Student: The target is a bacterial anti-sigma factor antagonist, with this sequence: MAQVNRRTVGDVSIVALTGNITIGVGDVVLRGAVQDELNDGSTKILLDLKNVTTIDSSGIGELVSAYTTATNRGAKLKLVNLPPKIHDILAITQLITVFDVYDTEDEAVKSFA

The starting design is an antibody Fv: VH: QVQLQESGPGLVKPSETLSLTCTVSGFSVSSGRQHWVRQAPGKGLEWLGVIDGDGNTDYNTPFTSRLTISVDTSKNQFSLKLSSVTAADTAVYYCARQGRRAFDHWGQGTLVTVSS VL: EIVLTQSPDFQSVTPKEKVTITCRASQSVNDLLHWYQQKPDQSPKLLIKHATTLESGIPSRFSGSGSGTDFTLTINSLEAEDAATYYCQQTYNSQLTFGQGTKLEIK

Co-folded model of the target and the binder:
């Protein structure tokens, strides 16, 4: 089960995901959350993965799709607070280099400048 | 210029359906989310619901059985229907655009009176 | 439901004074709290979004502060044109709510 918590820092939209980003529920939640931010006029989107417990191939695919969609619309999508398991999955699939990943929110927010 | 304009009958009989349309210009109704808000005379603002360009809606819980919000992208309009109205539904009705989560543009409002 | 409670309900103020209006949320709304001004017989107008961000075109005498549950709208050096009713609004969850309003009148 996946949940979304939203806040802002300056003009950066912070979208915190909690739970399982997996086929059928979590991947749809991720897709909807990013599309909502883009349609709401956000151009700087930071996904906070601190509370993500697991991600499957559908969730990974949706993460790539969200990144691509944001880029095609002239926005930037970045990741922060990857749990070790999630980091390792992205590293093994060689997707860690596709995303802009940060260890702290402060670093991530500054990177949009 | 971004503009929103409410239209519809100003008088509705009890038990009938209140029907309003918001016509938007300067942006596409298919981009983002648009809201209905009402204000009873001398009272505060009450959020009614929201619709996006794909027709997905969320309604304020007390209204879920009576409220329908719809969108017509070809006319750049979205609409409100509130069924089974009573005098308690007498209010000024506003449409509003959502931008960065806030309501950054509002229509001028239209008074709807429910009276026999 | 997230209830927003404004204080005070009504205030009579003198021009050039500093005015403070509070909004208290029944649970955290992060910074997804916005302030609107509504003059008599007019539509609401967005003043402050995300608790602290001044909307374009709004005079700098308006400012917002707070996060979580306690929020403040401040008007430095009140002008006569600021006589209005002020509303806070949360957009944190899918059940959007407004505060009950604070009416400011000029002495």
């Amino acid at each position: 089960m996946a949940q979304v918590n939203r806040r802002t820092v300056g003009d950066v939209s912070i979208v915190a995901l909690t739970g399982n980003i997996t086929i059928g529920v979590g991947d749809v939640v991720l897709r909807g959350a990013v599309q909502d931010e883009l349609n709401d006029g956000s151009t700087k989107i930071l996904l906070d993965l601190k509370n993500v417990t697991t991600i499957d191939s559908s969730g990974i695919g949706e993460l790539v799709s969200a990144y691509t969609t944001a880029t095609n619309r002239g926005a930037k999508l970045k990741l922060v607070n990857l749990p070790p398991k999630i980091h390792d999955i992205l590293a093994i699939t060689q997707l860690i280099t596709v995303f802009d990943v940060y260890d702290t929110e402060d670093e991530a927010v500054k990177s949009f400048a | 210029q971004v503009q929103l304009q409410e239209s519809g009958p100003g008088l509705v009989k009890p038990s009938e359906t209140l029907s309003l349309t918001c016509t938007v210009s300067g942006f596409s109704v298919s981009s983002g989310r648009q809201h209905w808000v009402r204000q009873a005379p001398g009272k505060g603002l009450e959020w009614l619901g929201v619709i996006d360009g794909d027709g997905n809606t969320d309604y304020n819980t007390p209204f879920t059985s009576r409220l329908t919000i719809s969108v017509d992208t070809s006319k750049n309009q979205f609409s409100l229907k509130l069924s089974s109205v009573t005098a308690a539904d007498t209010a000024v009705y506003y449409c509003a655009r959502q931008g960065r989560r806030a309501f950054d543009h509002w229509g001028q409002g239209t008074l709807v009176t429910v009276s026999s | 439901e997230i209830v927003l409670t404004q204080s005070p309900d009504f205030q009579s103020v003198t021009p050039k004074e500093k005015v403070t209006i509070t909004c208290r949320a029944s649970q955290s709304v992060n910074d997804l709290l916005h302030w609107y001004q509504q003059k008599p017989d007019q539509s609401p107008k967005l003043l402050i979004k995300h608790a602290t961000t001044l909307e374009s075109g709004i005079p700098s005498r308006f400012s917002g502060s707070g996060s979580g549950t306690d929020f403040t709208l401040t008007i430095n050096s009140l002008e006569a044109e600021d006589a209005a009713t002020y509303y806070c609004q949360q957009t944190y969850n899918s059940q959007l709510t407004f505060g009950q309003g604070t009416k400011l009148e000029i002495k």

With each chain numbered sequentially, not by an antibody scheme, how does it sit on the target?

Tutor: Every structure and effect here is predicted, and none rests on a binding measurement. The heavy-chain CDR-H3 loop meets the end of a target helix. Heavy-chain Q98 hydrogen-bonds to target D40, heavy-chain R100 to target S13, D40 and S42, and heavy-chain R101 forms salt bridges with target E37 and D40. Light-chain N30, D31, L32, H50 and Y92 lie along the target strand from N5 to T8. This design is our first template, the running best on which each mutant is built and against which it is judged.

Student: What does heavy-chain R33→K do in CDR-H1?

Tutor: It is predicted to be very helpful, and the mutant becomes the template. The arginine has no consistent contact with the target, whereas the lysine forms a salt bridge with D36 on the target helix. Both are positive, so the gain probably comes from geometry, with the shorter lysine placing its charge where the aspartate can pair with it.

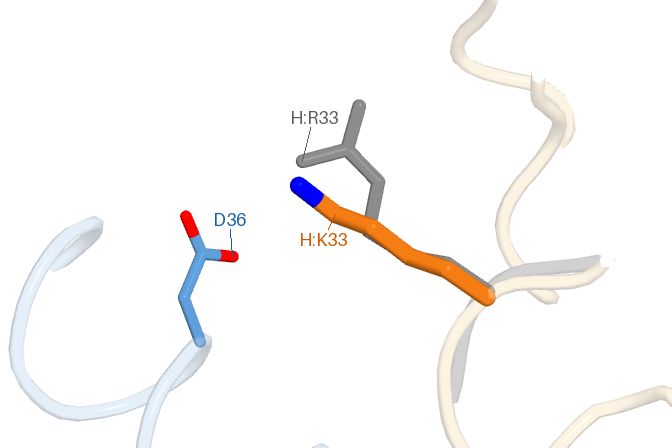
Heavy-chain R33→K is shown with target D36, with the old side chain in gray, the new one in orange and the target in blue. Here and below, any dashes link polar atoms that lie close in one sampled model; only those that persist from model to model count as bonds in the text.

Student: And light-chain H50→A, in CDR-L2?

Tutor: That mutation is predicted to be very harmful. The histidine rests against target T8, and with alanine the antibody has no reliably modelled position on the target. A methyl group is probably too small to replace the ring's contact.

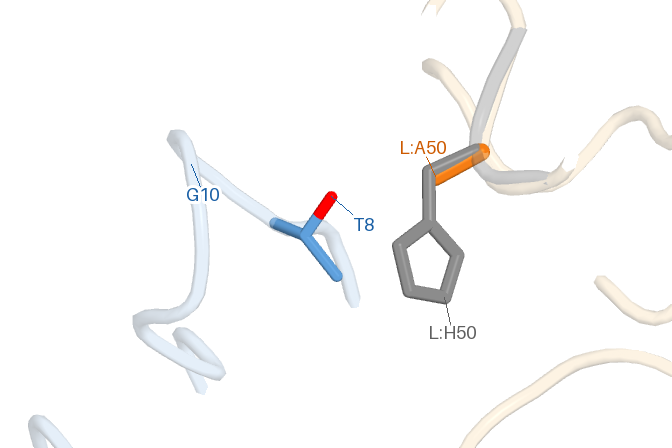
Light-chain H50→A is laid onto the template's pose beside target T8 and G10.

Student: How does light-chain Y92→W fare in CDR-L3?

Tutor: It is predicted to be strongly harmful. The tyrosine hydrogen-bonds to target N5, while the tryptophan mutant yields no dependable complex. Tryptophan is still aromatic, but its larger double ring may not fit beside the strand.

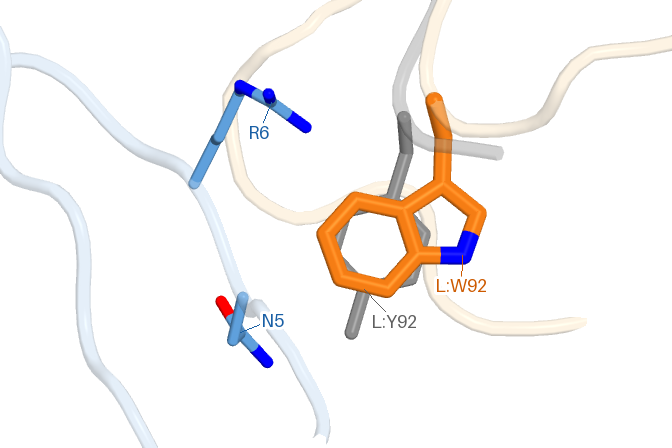
Light-chain Y92→W appears with target N5 and R6.

Student: What about heavy-chain R100→H, in CDR-H3?

Tutor: Histidine there is predicted to be very harmful. In the template, the arginine hydrogen-bonds to target S13, S42 and the backbone of D11, lies against target G41, and uses its own backbone to hold target D40. The mutant cannot be placed with confidence. Histidine is shorter and mostly neutral, so it probably cannot span that network.

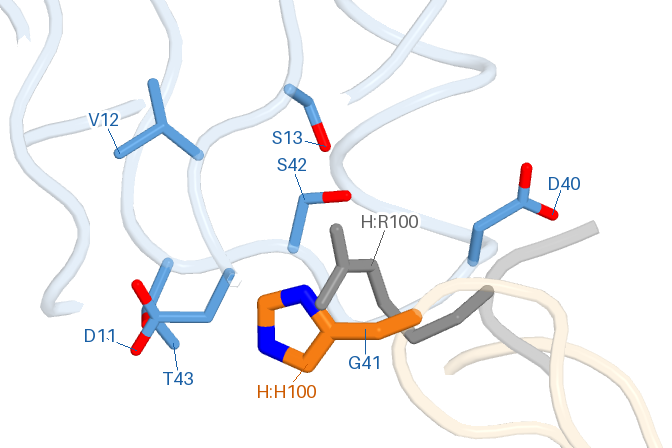
Heavy-chain R100→H is drawn among target D11, S13, D40, G41 and S42.

Student: What happens with heavy-chain G32→E, in CDR-H1?

Tutor: This one is predicted to be harmful. The glycine only grazes target N39, and the glutamate merely brushes target N39, D40 and G41. Meanwhile heavy-chain R100 loses its contacts with target G41 and S42, and heavy-chain R101 no longer rests on target R6. A plausible cause is that the new negative charge is unwelcome so near target D40.

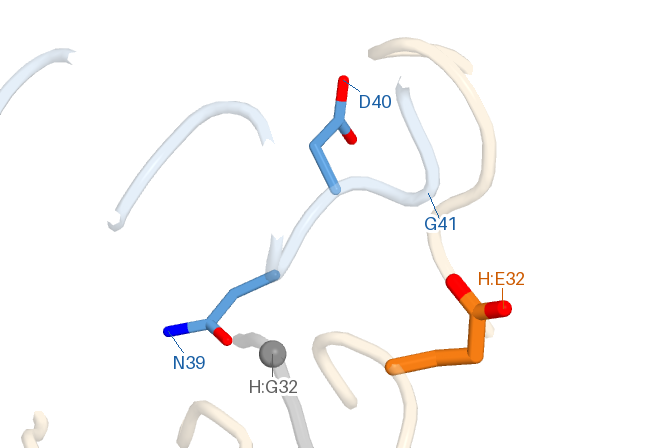
Heavy-chain G32→E is shown near target N39, D40 and G41.

Student: And light-chain D31→L, in CDR-L1?

Tutor: The mutation is predicted to be highly harmful. The aspartate lies against target R7 and T8 and hydrogen-bonds to both the side chain and the backbone of T8. With leucine, no trustworthy arrangement emerges. Its side chain cannot make hydrogen bonds, so it would probably cover those polar groups without satisfying them.

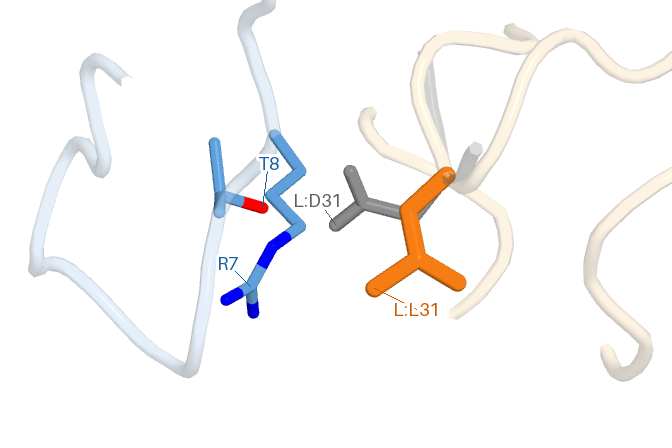
Light-chain D31→L is overlaid on the template's pose next to target R7 and T8.

Student: What does its neighbour do, in light-chain L32→W?

Tutor: Tryptophan is predicted to be very harmful here. The leucine sits against target R6, and the mutant has no well-defined placement. The long stem of an arginine can be a good surface for a hydrophobic side chain, but a bulky, rigid ring may need more room than this spot offers.

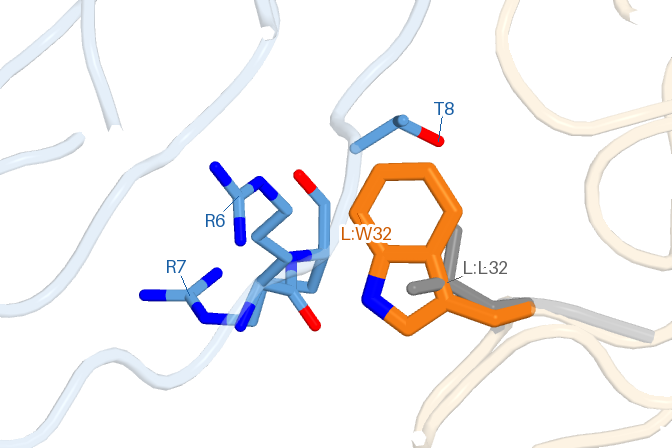
Light-chain L32→W is laid onto the template's pose with target R6, R7 and T8.

Student: How about heavy-chain G32→L?

Tutor: It is predicted to be helpful, and it joins heavy-chain K33 in the template. Where glycine hardly reaches target N39, leucine packs against target D40, probably adding contact without the repulsion that glutamate would bring. Heavy-chain R100 again gives up its contacts with target G41 and S42, so those losses alone are unlikely to explain the glutamate result.

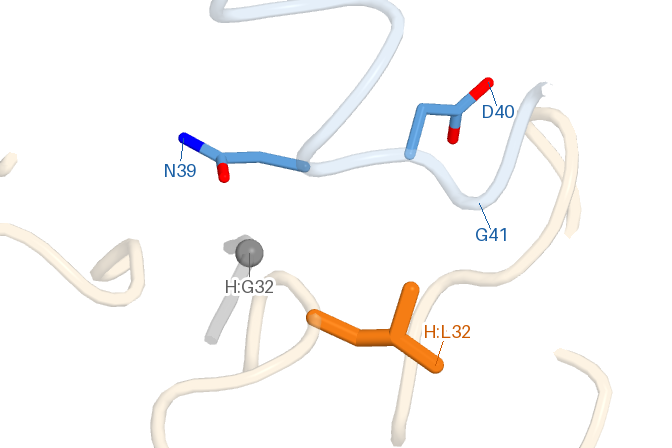
Heavy-chain G32→L appears beside target N39, D40 and G41.

Student: What comes of heavy-chain R100→Q?

Tutor: That is predicted to be strongly harmful. In the current template, the arginine hydrogen-bonds to target D11, S13 and D40 and leans on target D11 and S42. The glutamine mutant gives no convincing complex. Glutamine can donate hydrogen bonds, as histidine can, which suggests that this position also needs the reach or the charge of arginine.

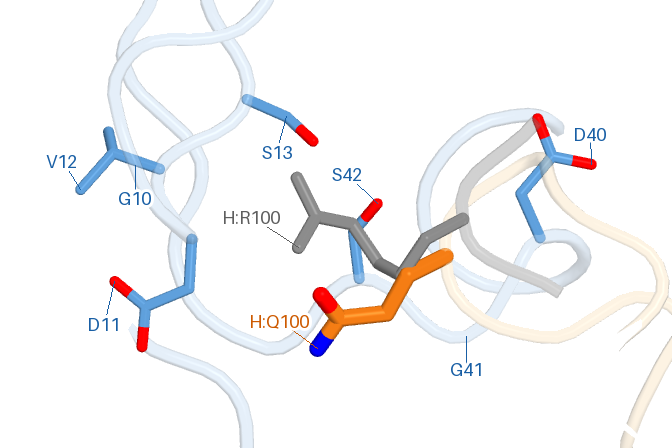
Heavy-chain R100→Q is shown with target G10 through S13 and D40 through S42.

Student: And light-chain D31→N?

Tutor: Asparagine is predicted to be harmless, with no clear gain either, so the template keeps aspartate. Hydrogen bonds to the side chain and backbone of target T8 survive. The residue's packing against target R7 and T8 drops away, while light-chain L32 picks up contact with target R7. Set beside the leucine mutant at position 31, this suggests that hydrogen bonding matters more here than negative charge.

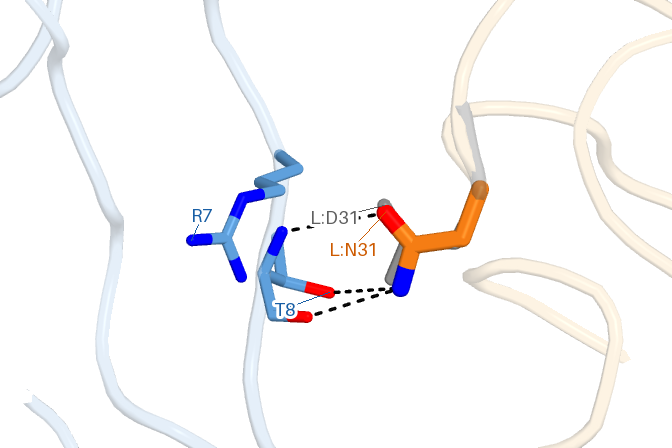
Light-chain D31→N is drawn with target R7 and T8.

Student: What is the effect of light-chain H50→T?

Tutor: It is predicted to be very harmful. The template has histidine against target T8, but the threonine mutant has no reliable pose from which to read contacts. Threonine is polar and larger than alanine, yet it probably still falls short of the space the ring fills.

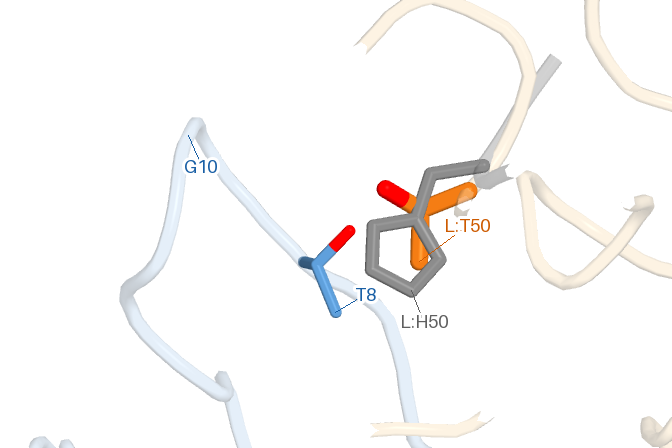
Light-chain H50→T is shown beside target T8 and G10.

Student: How does light-chain Y92→D turn out?

Tutor: This mutation is predicted to be highly harmful. The hydrogen bond to target N5 goes, the aspartate only skims target R6, and light-chain N30 loses its packing against target R7. A short, charged side chain may fail to provide the support that the ring gives this edge of the interface.

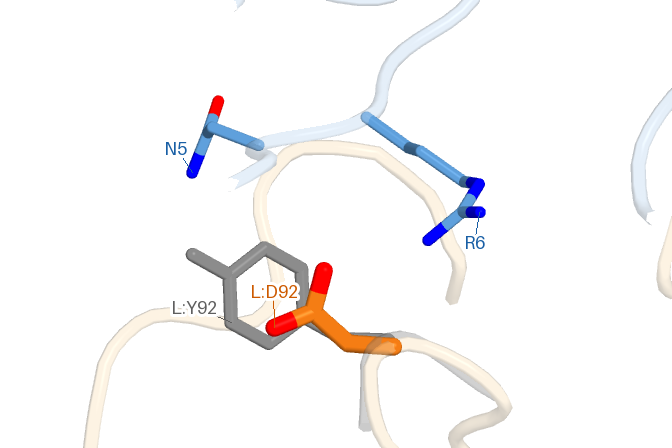
Light-chain Y92→D appears next to target N5 and R6.

Student: What about light-chain H50→Y?

Tutor: Tyrosine is predicted to be very harmful there. It offers another ring in place of the one touching target T8, but the mutant cannot be positioned with any certainty. Since alanine and threonine also fare badly, the site seems to need the particular size or polarity of histidine. The contact with T8 alone does not explain such strictness.

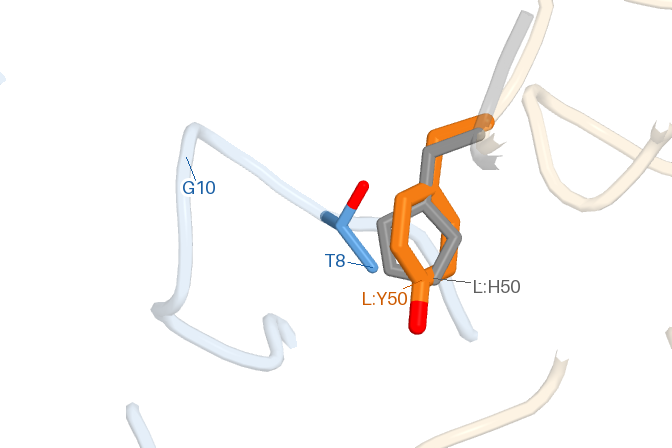
Light-chain H50→Y is drawn near target T8 and G10.

Student: And heavy-chain R101→H, in CDR-H3?

Tutor: It is predicted to be strongly harmful. In this template, the arginine forms salt bridges with target D36, E37 and D40, although it also lies against the like-charged target R6. Histidine manages a hydrogen bond to target E37 and packing against D40, but no salt bridge. Heavy-chain R100 also loses its hydrogen bond to target S13 and a backbone hydrogen bond to target D40. Pairing with the acidic helix apparently outweighs any repulsion from R6, and may steady the neighbouring residue too.

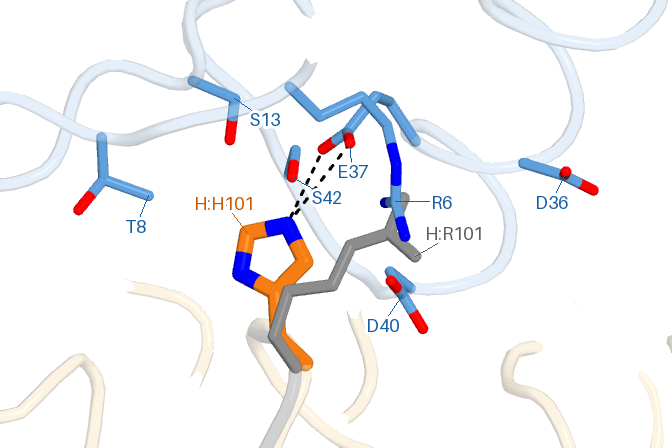
Heavy-chain R101→H is shown among target R6, S13, D36, E37 and D40.

Student: What does light-chain L32→Q do?

Tutor: The change is predicted to be very harmful. Leucine's packing against target R6 gives way to glancing contact with target R6, R7 and T8, and light-chain N30 no longer rests on target R7. Together with the tryptophan mutant, this points to a need for a hydrophobic side chain of moderate size, even though the target residue is charged.

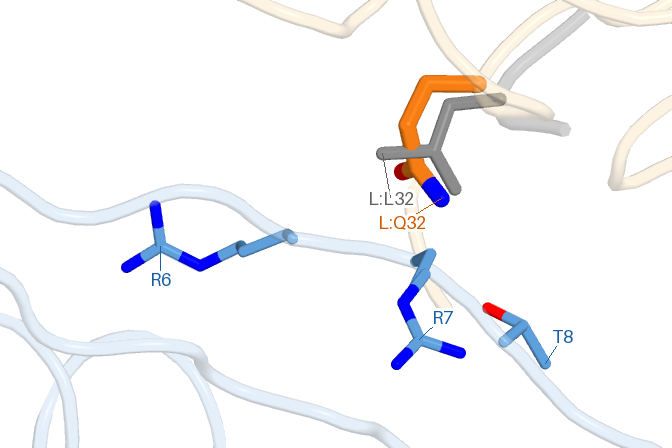
Light-chain L32→Q appears with target R6, R7 and T8.

Student: How does light-chain Y92→F compare?

Tutor: It is predicted to be harmless, about level with the template, which retains tyrosine. Without the hydroxyl, the hydrogen bond to target N5 disappears, and phenylalanine makes only faint contact with target N5 and R6. That bond therefore looks dispensable. Given the tryptophan and aspartate results, what seems to count is a single aromatic ring, though the target contacts do not show why.

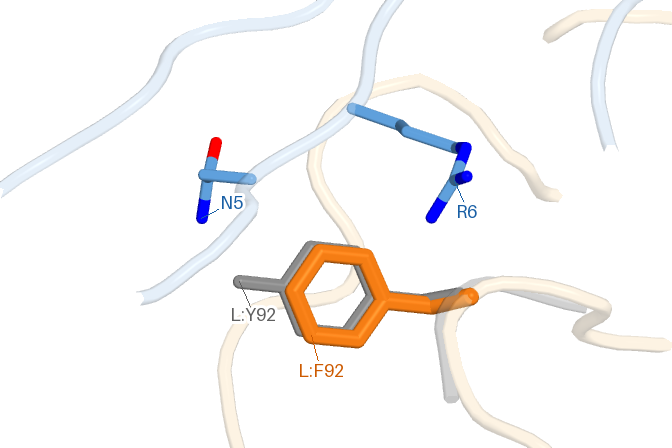
Light-chain Y92→F is shown beside target N5 and R6.

Student: What happens with heavy-chain G99→M, in CDR-H3?

Tutor: Methionine is predicted to be helpful, and the mutant becomes the template. The glycine scarcely meets target D40, whereas the methionine lies against target G41, and heavy-chain R100 gains a hydrogen bond to the backbone of target G10. Because G41 has no side chain, it probably leaves a patch of backbone that a flexible, nonpolar residue can cover.

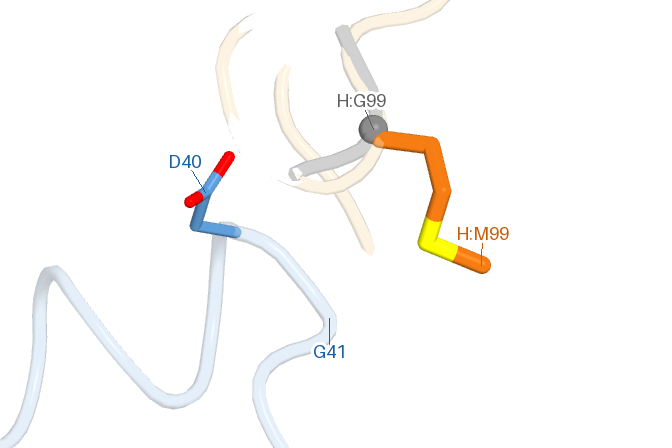
Heavy-chain G99→M is drawn with target D40 and G41.

Student: Which design ranks highest overall?

Tutor: The one carrying heavy-chain G32→L/R33→K/G99→M, with the light chain unchanged. Together these mutations are predicted to be very helpful relative to the start, and the interface is modelled with confidence. Its sequence is: VH: QVQLQESGPGLVKPSETLSLTCTVSGFSVSSLKQHWVRQAPGKGLEWLGVIDGDGNTDYNTPFTSRLTISVDTSKNQFSLKLSSVTAADTAVYYCARQMRRAFDHWGQGTLVTVSS VL: EIVLTQSPDFQSVTPKEKVTITCRASQSVNDLLHWYQQKPDQSPKLLIKHATTLESGIPSRFSGSGSGTDFTLTINSLEAEDAATYYCQQTYNSQLTFGQGTKLEIK

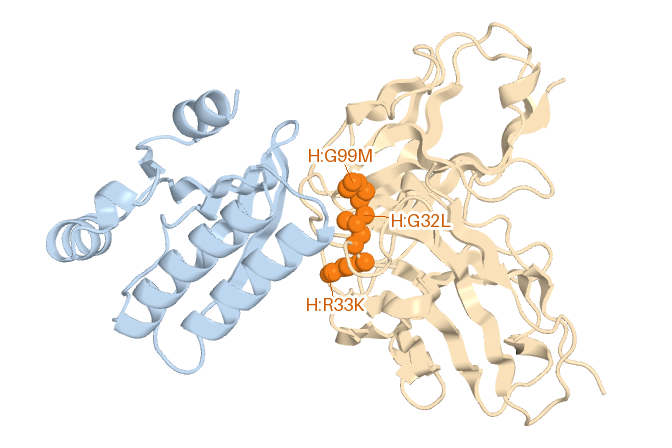
The whole final complex is shown with the target in pale blue, the binder in pale orange and the side chains that differ from the start as orange spheres.

Student: So what does this target want from a binder?

Tutor: At the target's acidic helix, the predictions favor well-placed positive charge: lysine at heavy-chain 33 for target D36, and arginine at heavy-chain 101 for target D36, E37 and D40. They favor arginine at heavy-chain 100 as well, linking target D40 to target G10, D11 and S13. Beside these, leucine at heavy-chain 32 and methionine at heavy-chain 99 add nonpolar packing against target D40 and G41.

Along the target strand, they favor a close match of size and polarity: aspartate or asparagine at light-chain 31 to hydrogen-bond with target T8, leucine at light-chain 32 against target R6, histidine at light-chain 50 against target T8, and tyrosine or phenylalanine at light-chain 92. Heavy-chain Q98 and light-chain N30 also make hydrogen bonds, but no mutant tests them.

The predictions argue against shortening either CDR-H3 arginine, putting an acid at heavy-chain 32, removing the hydrogen-bonding group at light-chain 31, making light-chain 32 polar or bulky, or exchanging the rings at light-chain 50 and 92 for distinctly smaller or larger side chains.